# Substitutions in a nanobody against the KH domain of Era

The nanobody covered a largely hydrophobic surface where a helix lay beside several strands, with exposed backbone along one strand. This surface belonged to the target, the type-2 KH domain of the GTPase Era from Tropheryma whipplei. All structures and binding effects described here were computed, and none was measured.

Target sequence: LEQEIPHSLLVEVEEILTDSNRVFIHANLYVERNSQKMIVLGKGGRTIKNISITSRLAIESFLGKKVYLRLIVKVVK

Starting nanobody: QLQLVESGGGLVQAGGSMRLSCAASRNVEDDITGWHRQAPGKQRELVAKILLRFTFYADSVKGRFTISRDNTKNTVYLQMNSLKVEDTAVYYCAALEIIGTNIYWGQGTQVTVSS

In silico complex, binder last:
Amino acid sequence: LEQEIPHSLLVEVEEILTDSNRVFIHANLYVERNSQKMIVLGKGGRTIKNISITSRLAIESFLGKKVYLRLIVKVVK
Amino acid sequence: QLQLVESGGGLVQAGGSMRLSCAASRNVEDDITGWHRQAPGKQRELVAKILLRFTFYADSVKGRFTISRDNTKNTVYLQMNSLKVEDTAVYYCAALEIIGTNIYWGQGTQVTVSS
Repeated sequence: LEQEIPHSLLVEVEEILTDSNRVFIHANLYVERNSQKMIVLGKGGRTIKNISITSRLAIESFLGKKVYLRLIVKVVK
Repeated sequence: QLQLVESGGGLVQAGGSMRLSCAASRNVEDDITGWHRQAPGKQRELVAKILLRFTFYADSVKGRFTISRDNTKNTVYLQMNSLKVEDTAVYYCAALEIIGTNIYWGQGTQVTVSS
């Protein structure tokens, strides 16, 4: 089963911290409505956790560094 | 979908300088973008990356290469100074969205450094 992510999802990188071996990335994921936020989070946070893991691994491969990824889902005011 | 088009490659003498450009089809400020290169007979390797104002460089190019981005033109640049024969390669622009696993690649531009 594939879960659909809202097409109106906007990604904004809020903060980056780096050292020689590691990169910390905090990004906000903006949706338009609370119902869309619930879809992105998924039951028990399962969907956002999976998104975070797959994205972190892709970023690690792309940068060649260990990555910590923090994703916060927010509704646009 | 994101399209990346490189330009600026060519022939340059060792010790010289060259600037590569990568035009993106949309704003890439919140994407990890930058450059890889592949010399004949070698695997493609990371050269430089940029995300927001943060930059990352392979050890072999630190101090000689500078990556930058012009958000008004959706363009990422690689300024290459103090070029060496071993910098000879096809240079590829690449981008990764923070969310997801898709890597977008340009078609590459040849850089040849002659002694």

Residues were numbered sequentially along each chain, without an antibody scheme. Each mutant was compared with the parent sequence, meaning the best design up to that point.

## I98W

I98W, in the binder's CDR3 loop, was predicted to weaken binding greatly. Ile98 had rested against target Val11 and Ile59, with a backbone hydrogen bond to Ser55. The mutant could not be placed reliably, suggesting that tryptophan was too bulky for this space between strand and helix.

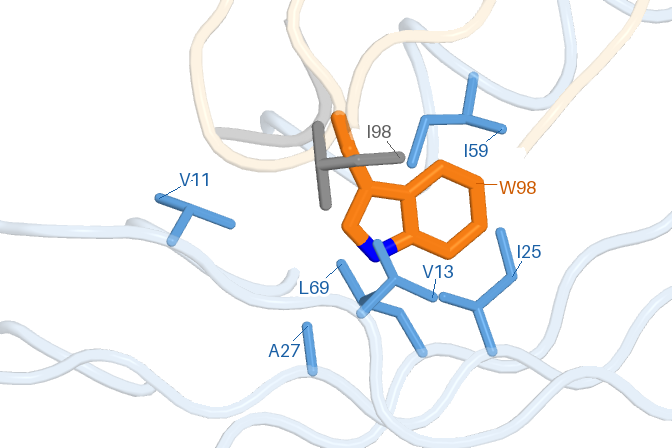
I98W overlaid on the parent pose, with the old side chain gray, the new one orange and target residues, including Val11 and Ile59, blue. These views use one predicted model apiece and draw its polar contacts as dashes; the text follows the consensus of the predictions, so the two can differ.

## A94L

For A94L, also in CDR3, the prediction was much weaker binding. Ala94 had touched target Phe62, whereas leucine left no dependable binding arrangement. There was probably little spare room beside that ring.

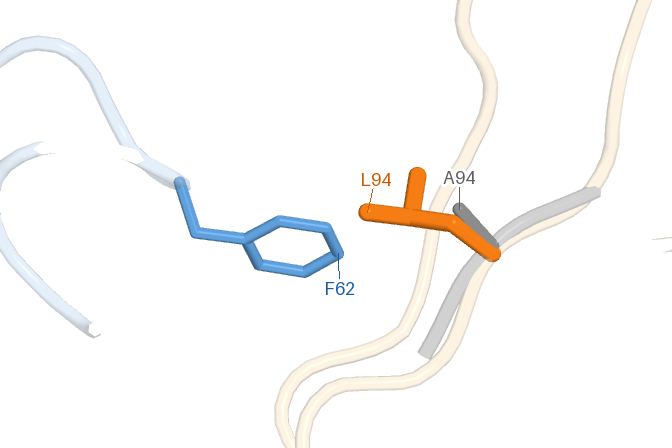
A94L overlaid on the parent pose beside target Phe62.

## D30A

The CDR1 substitution D30A was predicted to weaken binding. Asp30 had contacted target Glu12 and Val13 and hydrogen-bonded to the Val13 backbone. Alanine touched Val11 instead, and the binder shifted, its Ile32 leaving target Ile59 and Leu63. A polar side chain here seemed to help anchor the loop.

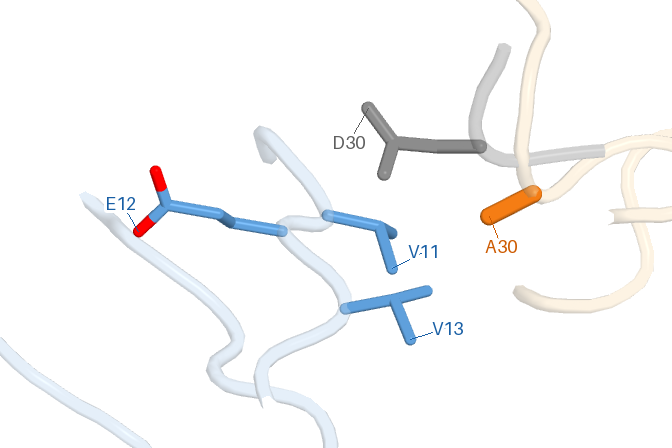
D30A with target Val11, Glu12 and Val13.

## F56Y

Adding a hydroxyl in CDR2 through F56Y was predicted to weaken binding. Phe56 had nestled among target Thr18, Val23, Leu63 and Lys65, but tyrosine only grazed Phe62 in a shifted complex. The hydroxyl may have been hard to accommodate in the original site.

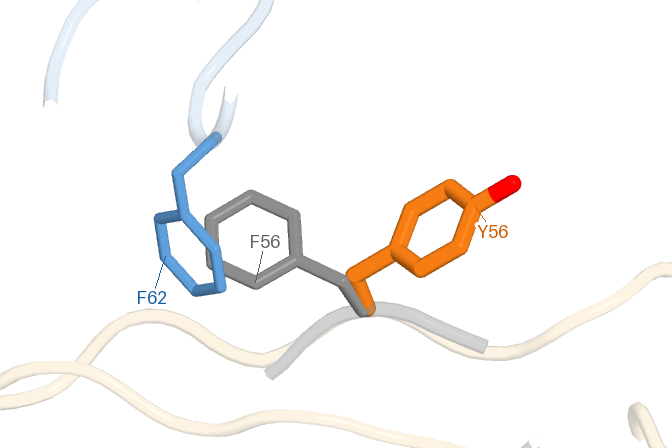
F56Y near target Phe62, with the parent overlaid on the mutant pose.

## L96F

L96F was predicted to weaken binding sharply. In CDR3, Leu96 had fitted against Ala58, Ile59 and Phe62 of the target helix. Phenylalanine yielded no convincing complex despite being hydrophobic, so size and shape probably mattered too.

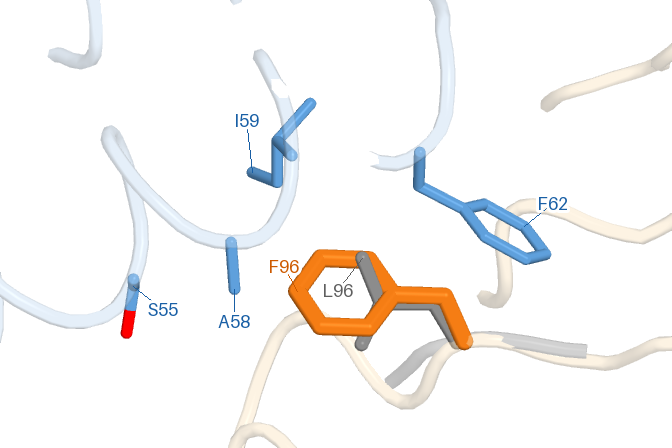
L96F overlaid on the parent pose near target Ala58, Ile59 and Phe62.

## L51Y, L96D and G100A

Together, L51Y, L96D and G100A were predicted to weaken binding greatly. The binder's Leu51 had met target Ile16, its Leu96 the helix, and its Gly100 backbone had hydrogen-bonded to target Ser55. The mutant's placement was uncertain. Burying aspartate was a plausible cost, although the three effects could not be separated.

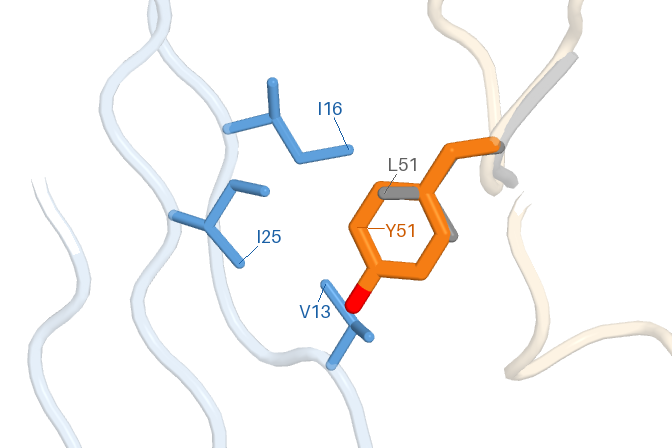
L51Y overlaid on the parent pose near target Val13, Ile16 and Ile25.

## K49T, F54R and I99F

Combining K49T, F54R and I99F left predicted binding about the same. At binder position 49, threonine kept target Leu63 but lost Phe62. Arg54 retained target Ile16 and added a hydrogen bond to its backbone, while Phe99, like isoleucine, met target Val11, Leu29, Ile51 and Leu71. Elsewhere, binder Asp30 lost its hydrogen bond. Gains and losses may have cancelled, and the parent sequence stayed unchanged.

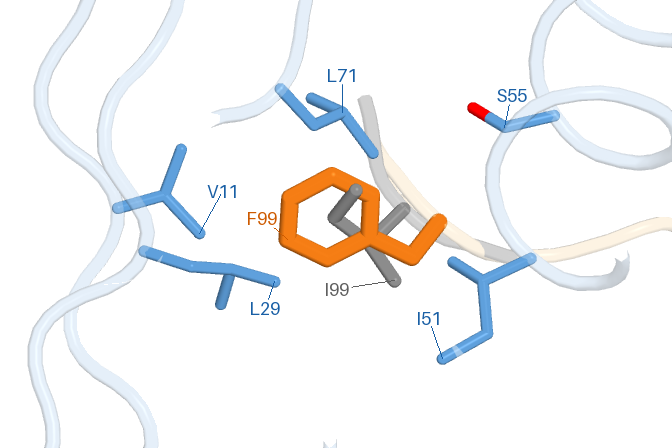
I99F among target Val11, Leu29, Ile51 and Leu71.

## F54I, L96D and I98T

With F54I, L96D and I98T, binding was predicted to be far weaker. The original residues had covered target Ile16, Val11 and part of the helix, and no reliable arrangement replaced those contacts. Making two hydrophobic CDR3 side chains polar was a likely cause, though neither change was tested alone.

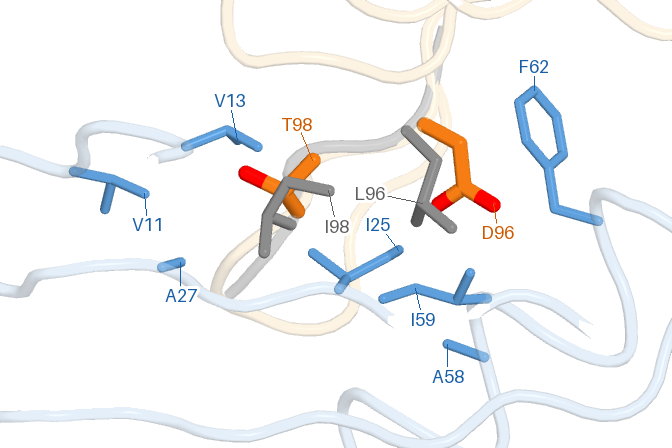
I98T and L96D overlaid on the parent pose near target Val11, Ile59 and Phe62.

## L51Q

L51Q, in CDR2, was predicted to weaken binding severely. Leu51 had leaned on target Ile16, and with glutamine the binder had no well-defined position. An amide probably suited these nonpolar surroundings poorly.

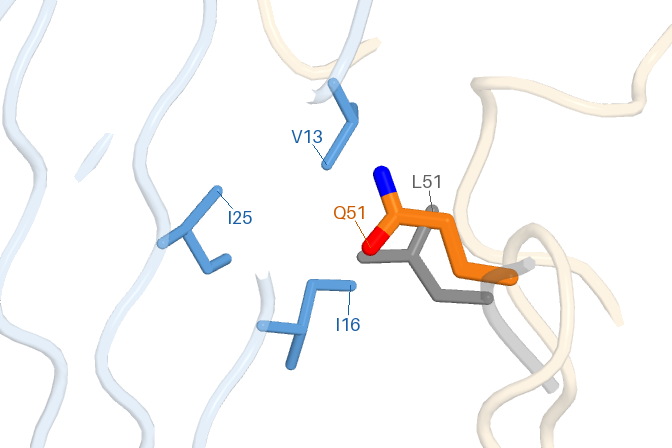
L51Q with target Val13, Ile16 and Ile25.

## L96A

Shortening a CDR3 side chain with L96A was predicted to weaken binding greatly. Leucine had reached target Ala58, Ile59 and Phe62, whereas alanine gave no trustworthy complex. Taken with the phenylalanine mutant, this suggested a site closely matched to leucine.

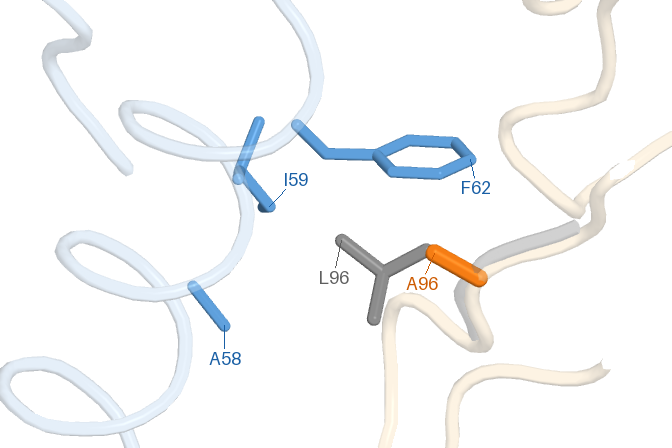
L96A overlaid on the parent pose near target Ala58, Ile59 and Phe62.

## K49F, L51W and A94V

The mutant carrying K49F, L51W and A94V was predicted to bind much more weakly. Phe49 still met target Phe62 and Leu63, Val94 still met Phe62, and Trp51 exchanged target Ile16 for Val13 and Ile25. However, binder Asp30 lost target Val13, and binder Ile32 lost Leu63. The combined bulk may have disturbed the seating of CDR1.

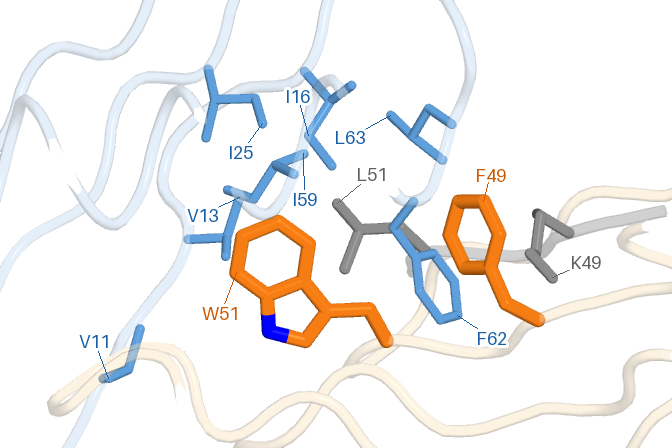
L51W and K49F with target Val13, Ile25, Phe62 and Leu63.

## L51Y, F54I and G100D

L51Y, F54I and G100D jointly brought a large predicted weakening of binding. Binder Leu51 and Phe54 had shared target Ile16, and Gly100 had bonded to target Ser55. With no credible placement for the mutant, the contacts could not single out a cause.

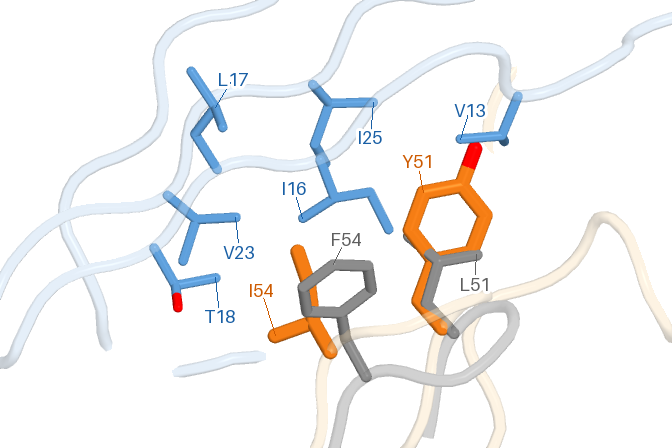
F54I and L51Y overlaid on the parent pose around target Ile16.

## G100T

G100T, in CDR3, was predicted to strengthen binding and entered the parent sequence. Glycine's backbone hydrogen bond to target Ser55 disappeared, threonine made no lasting contact, and the binder's framework His36 lost target Phe62. The contacts did not explain the gain.

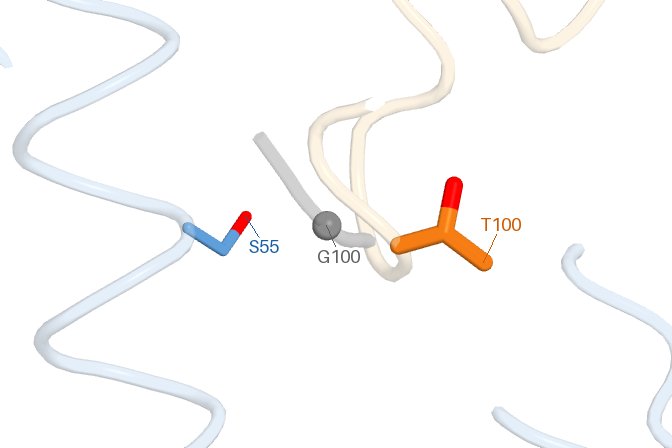
G100T beside target Ser55.

## F56A

On this new background, F56A was predicted to weaken binding sharply. Phe56 had lain against target Val23, Leu63 and Lys65, and without the ring no reliable complex emerged. Since tyrosine had also fared worse, the site appeared to prefer a large, fully nonpolar side chain.

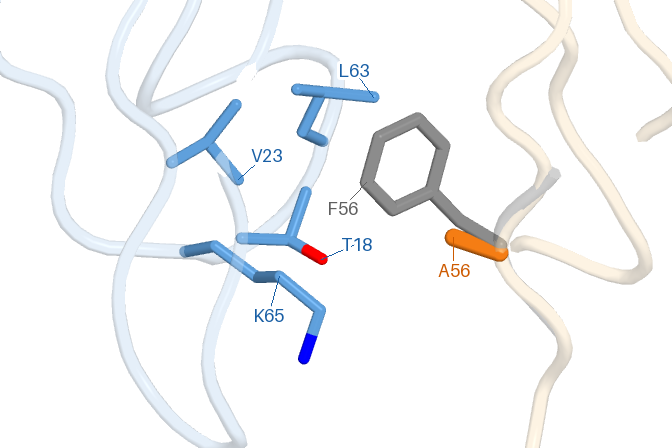
F56A overlaid on the parent pose near target Val23, Leu63 and Lys65.

## E29R

Reversing a CDR1 charge with E29R was predicted to strengthen binding, and it was carried forward alongside G100T. Glu29 had made no persistent contact, while arginine brushed target Glu12 and Val13. Binder Phe54 also gained target Thr18. A positive charge plausibly suited this acidic strand better.

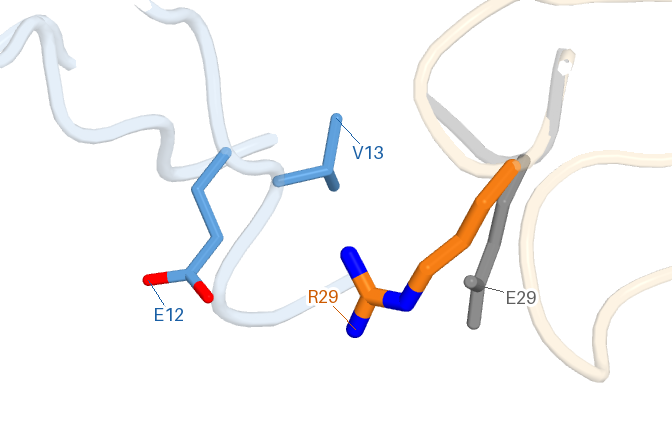
E29R beside target Glu12 and Val13.

## D30N, F54A and T101A

As a group, D30N, F54A and T101A were predicted to strengthen binding, and all joined the parent sequence. Asp30 had hydrogen-bonded to the backbone of target Val13, and Asn30 bonded to that of Val11 as well. An amide can both donate and accept hydrogen bonds, which may have suited the exposed strand.

Ala54 kept target Ile16 but lost Thr18, and Ala101 only skimmed target Thr54 and Ala58, where threonine had packed. Elsewhere, binder Lys49 gained a hydrogen bond to the target Phe62 backbone and CDR2 gained some packing, while Ile98 and Ile99 in CDR3 lost some. No single substitution could take the credit.

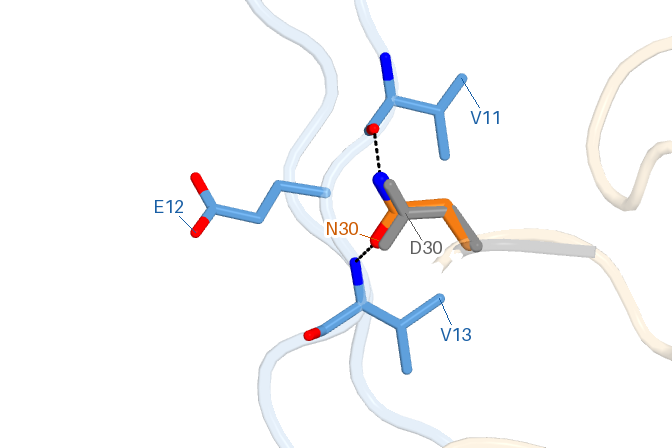
D30N with target Val11, Glu12 and Val13.

## K49Y, A95L and I98D

K49Y, A95L and I98D were together predicted to weaken binding greatly and were not kept. Lys49 had engaged target Phe62 and Leu63, Ala95 had grazed Phe62, and Ile98 had met target Ser55 and Ile59. The mutant found no dependable placement. A charge beside Ile59 or crowding around Phe62 could have been responsible.

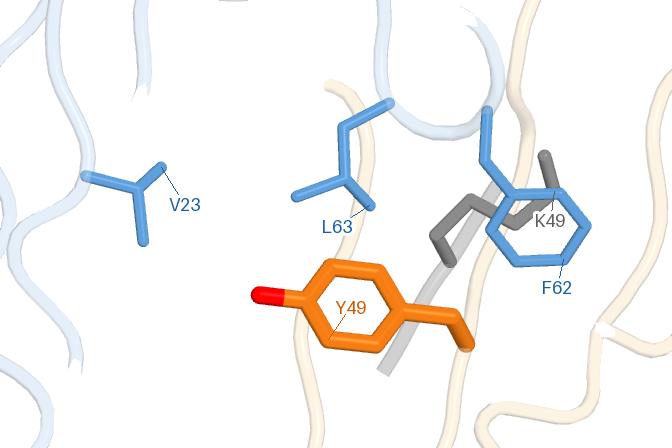
K49Y with target Val23, Phe62 and Leu63.

## E29R, D30N, F54A, G100T and T101A together

The best design overall carried these five substitutions. It was predicted to bind far more strongly than the starting nanobody, with a confidently modelled interface.

Final nanobody: QLQLVESGGGLVQAGGSMRLSCAASRNVRNDITGWHRQAPGKQRELVAKILLRATFYADSVKGRFTISRDNTKNTVYLQMNSLKVEDTAVYYCAALEIITANIYWGQGTQVTVSS

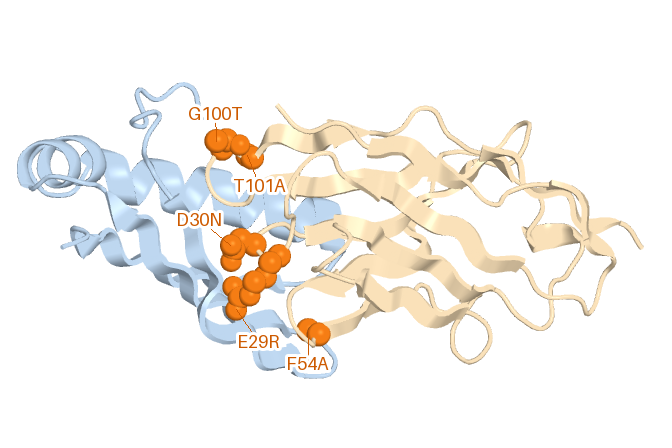
The final complex, with the target pale blue, the binder pale orange and side chains that differ from the start as orange spheres.

## What the predictions favored

The predictions favored closely fitted hydrophobic side chains against the target helix around Ile59, Phe62 and Leu63. On the binder, that meant a small alanine at 94, leucine at 96, isoleucine at 98 and phenylalanine at 56. Ile32, Leu46 and Ile103 added contacts but were never varied. Over the target's strands, the favored binder had a nonpolar leucine at 51 and kept a hydrophobic residue at 99.

Along target Val11 to Val13, the preference turned polar: arginine over glutamate at binder position 29, and a hydrogen-bonding side chain at 30, asparagine in the best combination. Threonine was favored over glycine at 100, and position 54 did not require a ring. The changes to avoid, by these predictions, were extra bulk at 94, 96 or 98, truncation to alanine at 30, 56 or 96, and polar groups at the hydrophobic contacts of 51 and 56.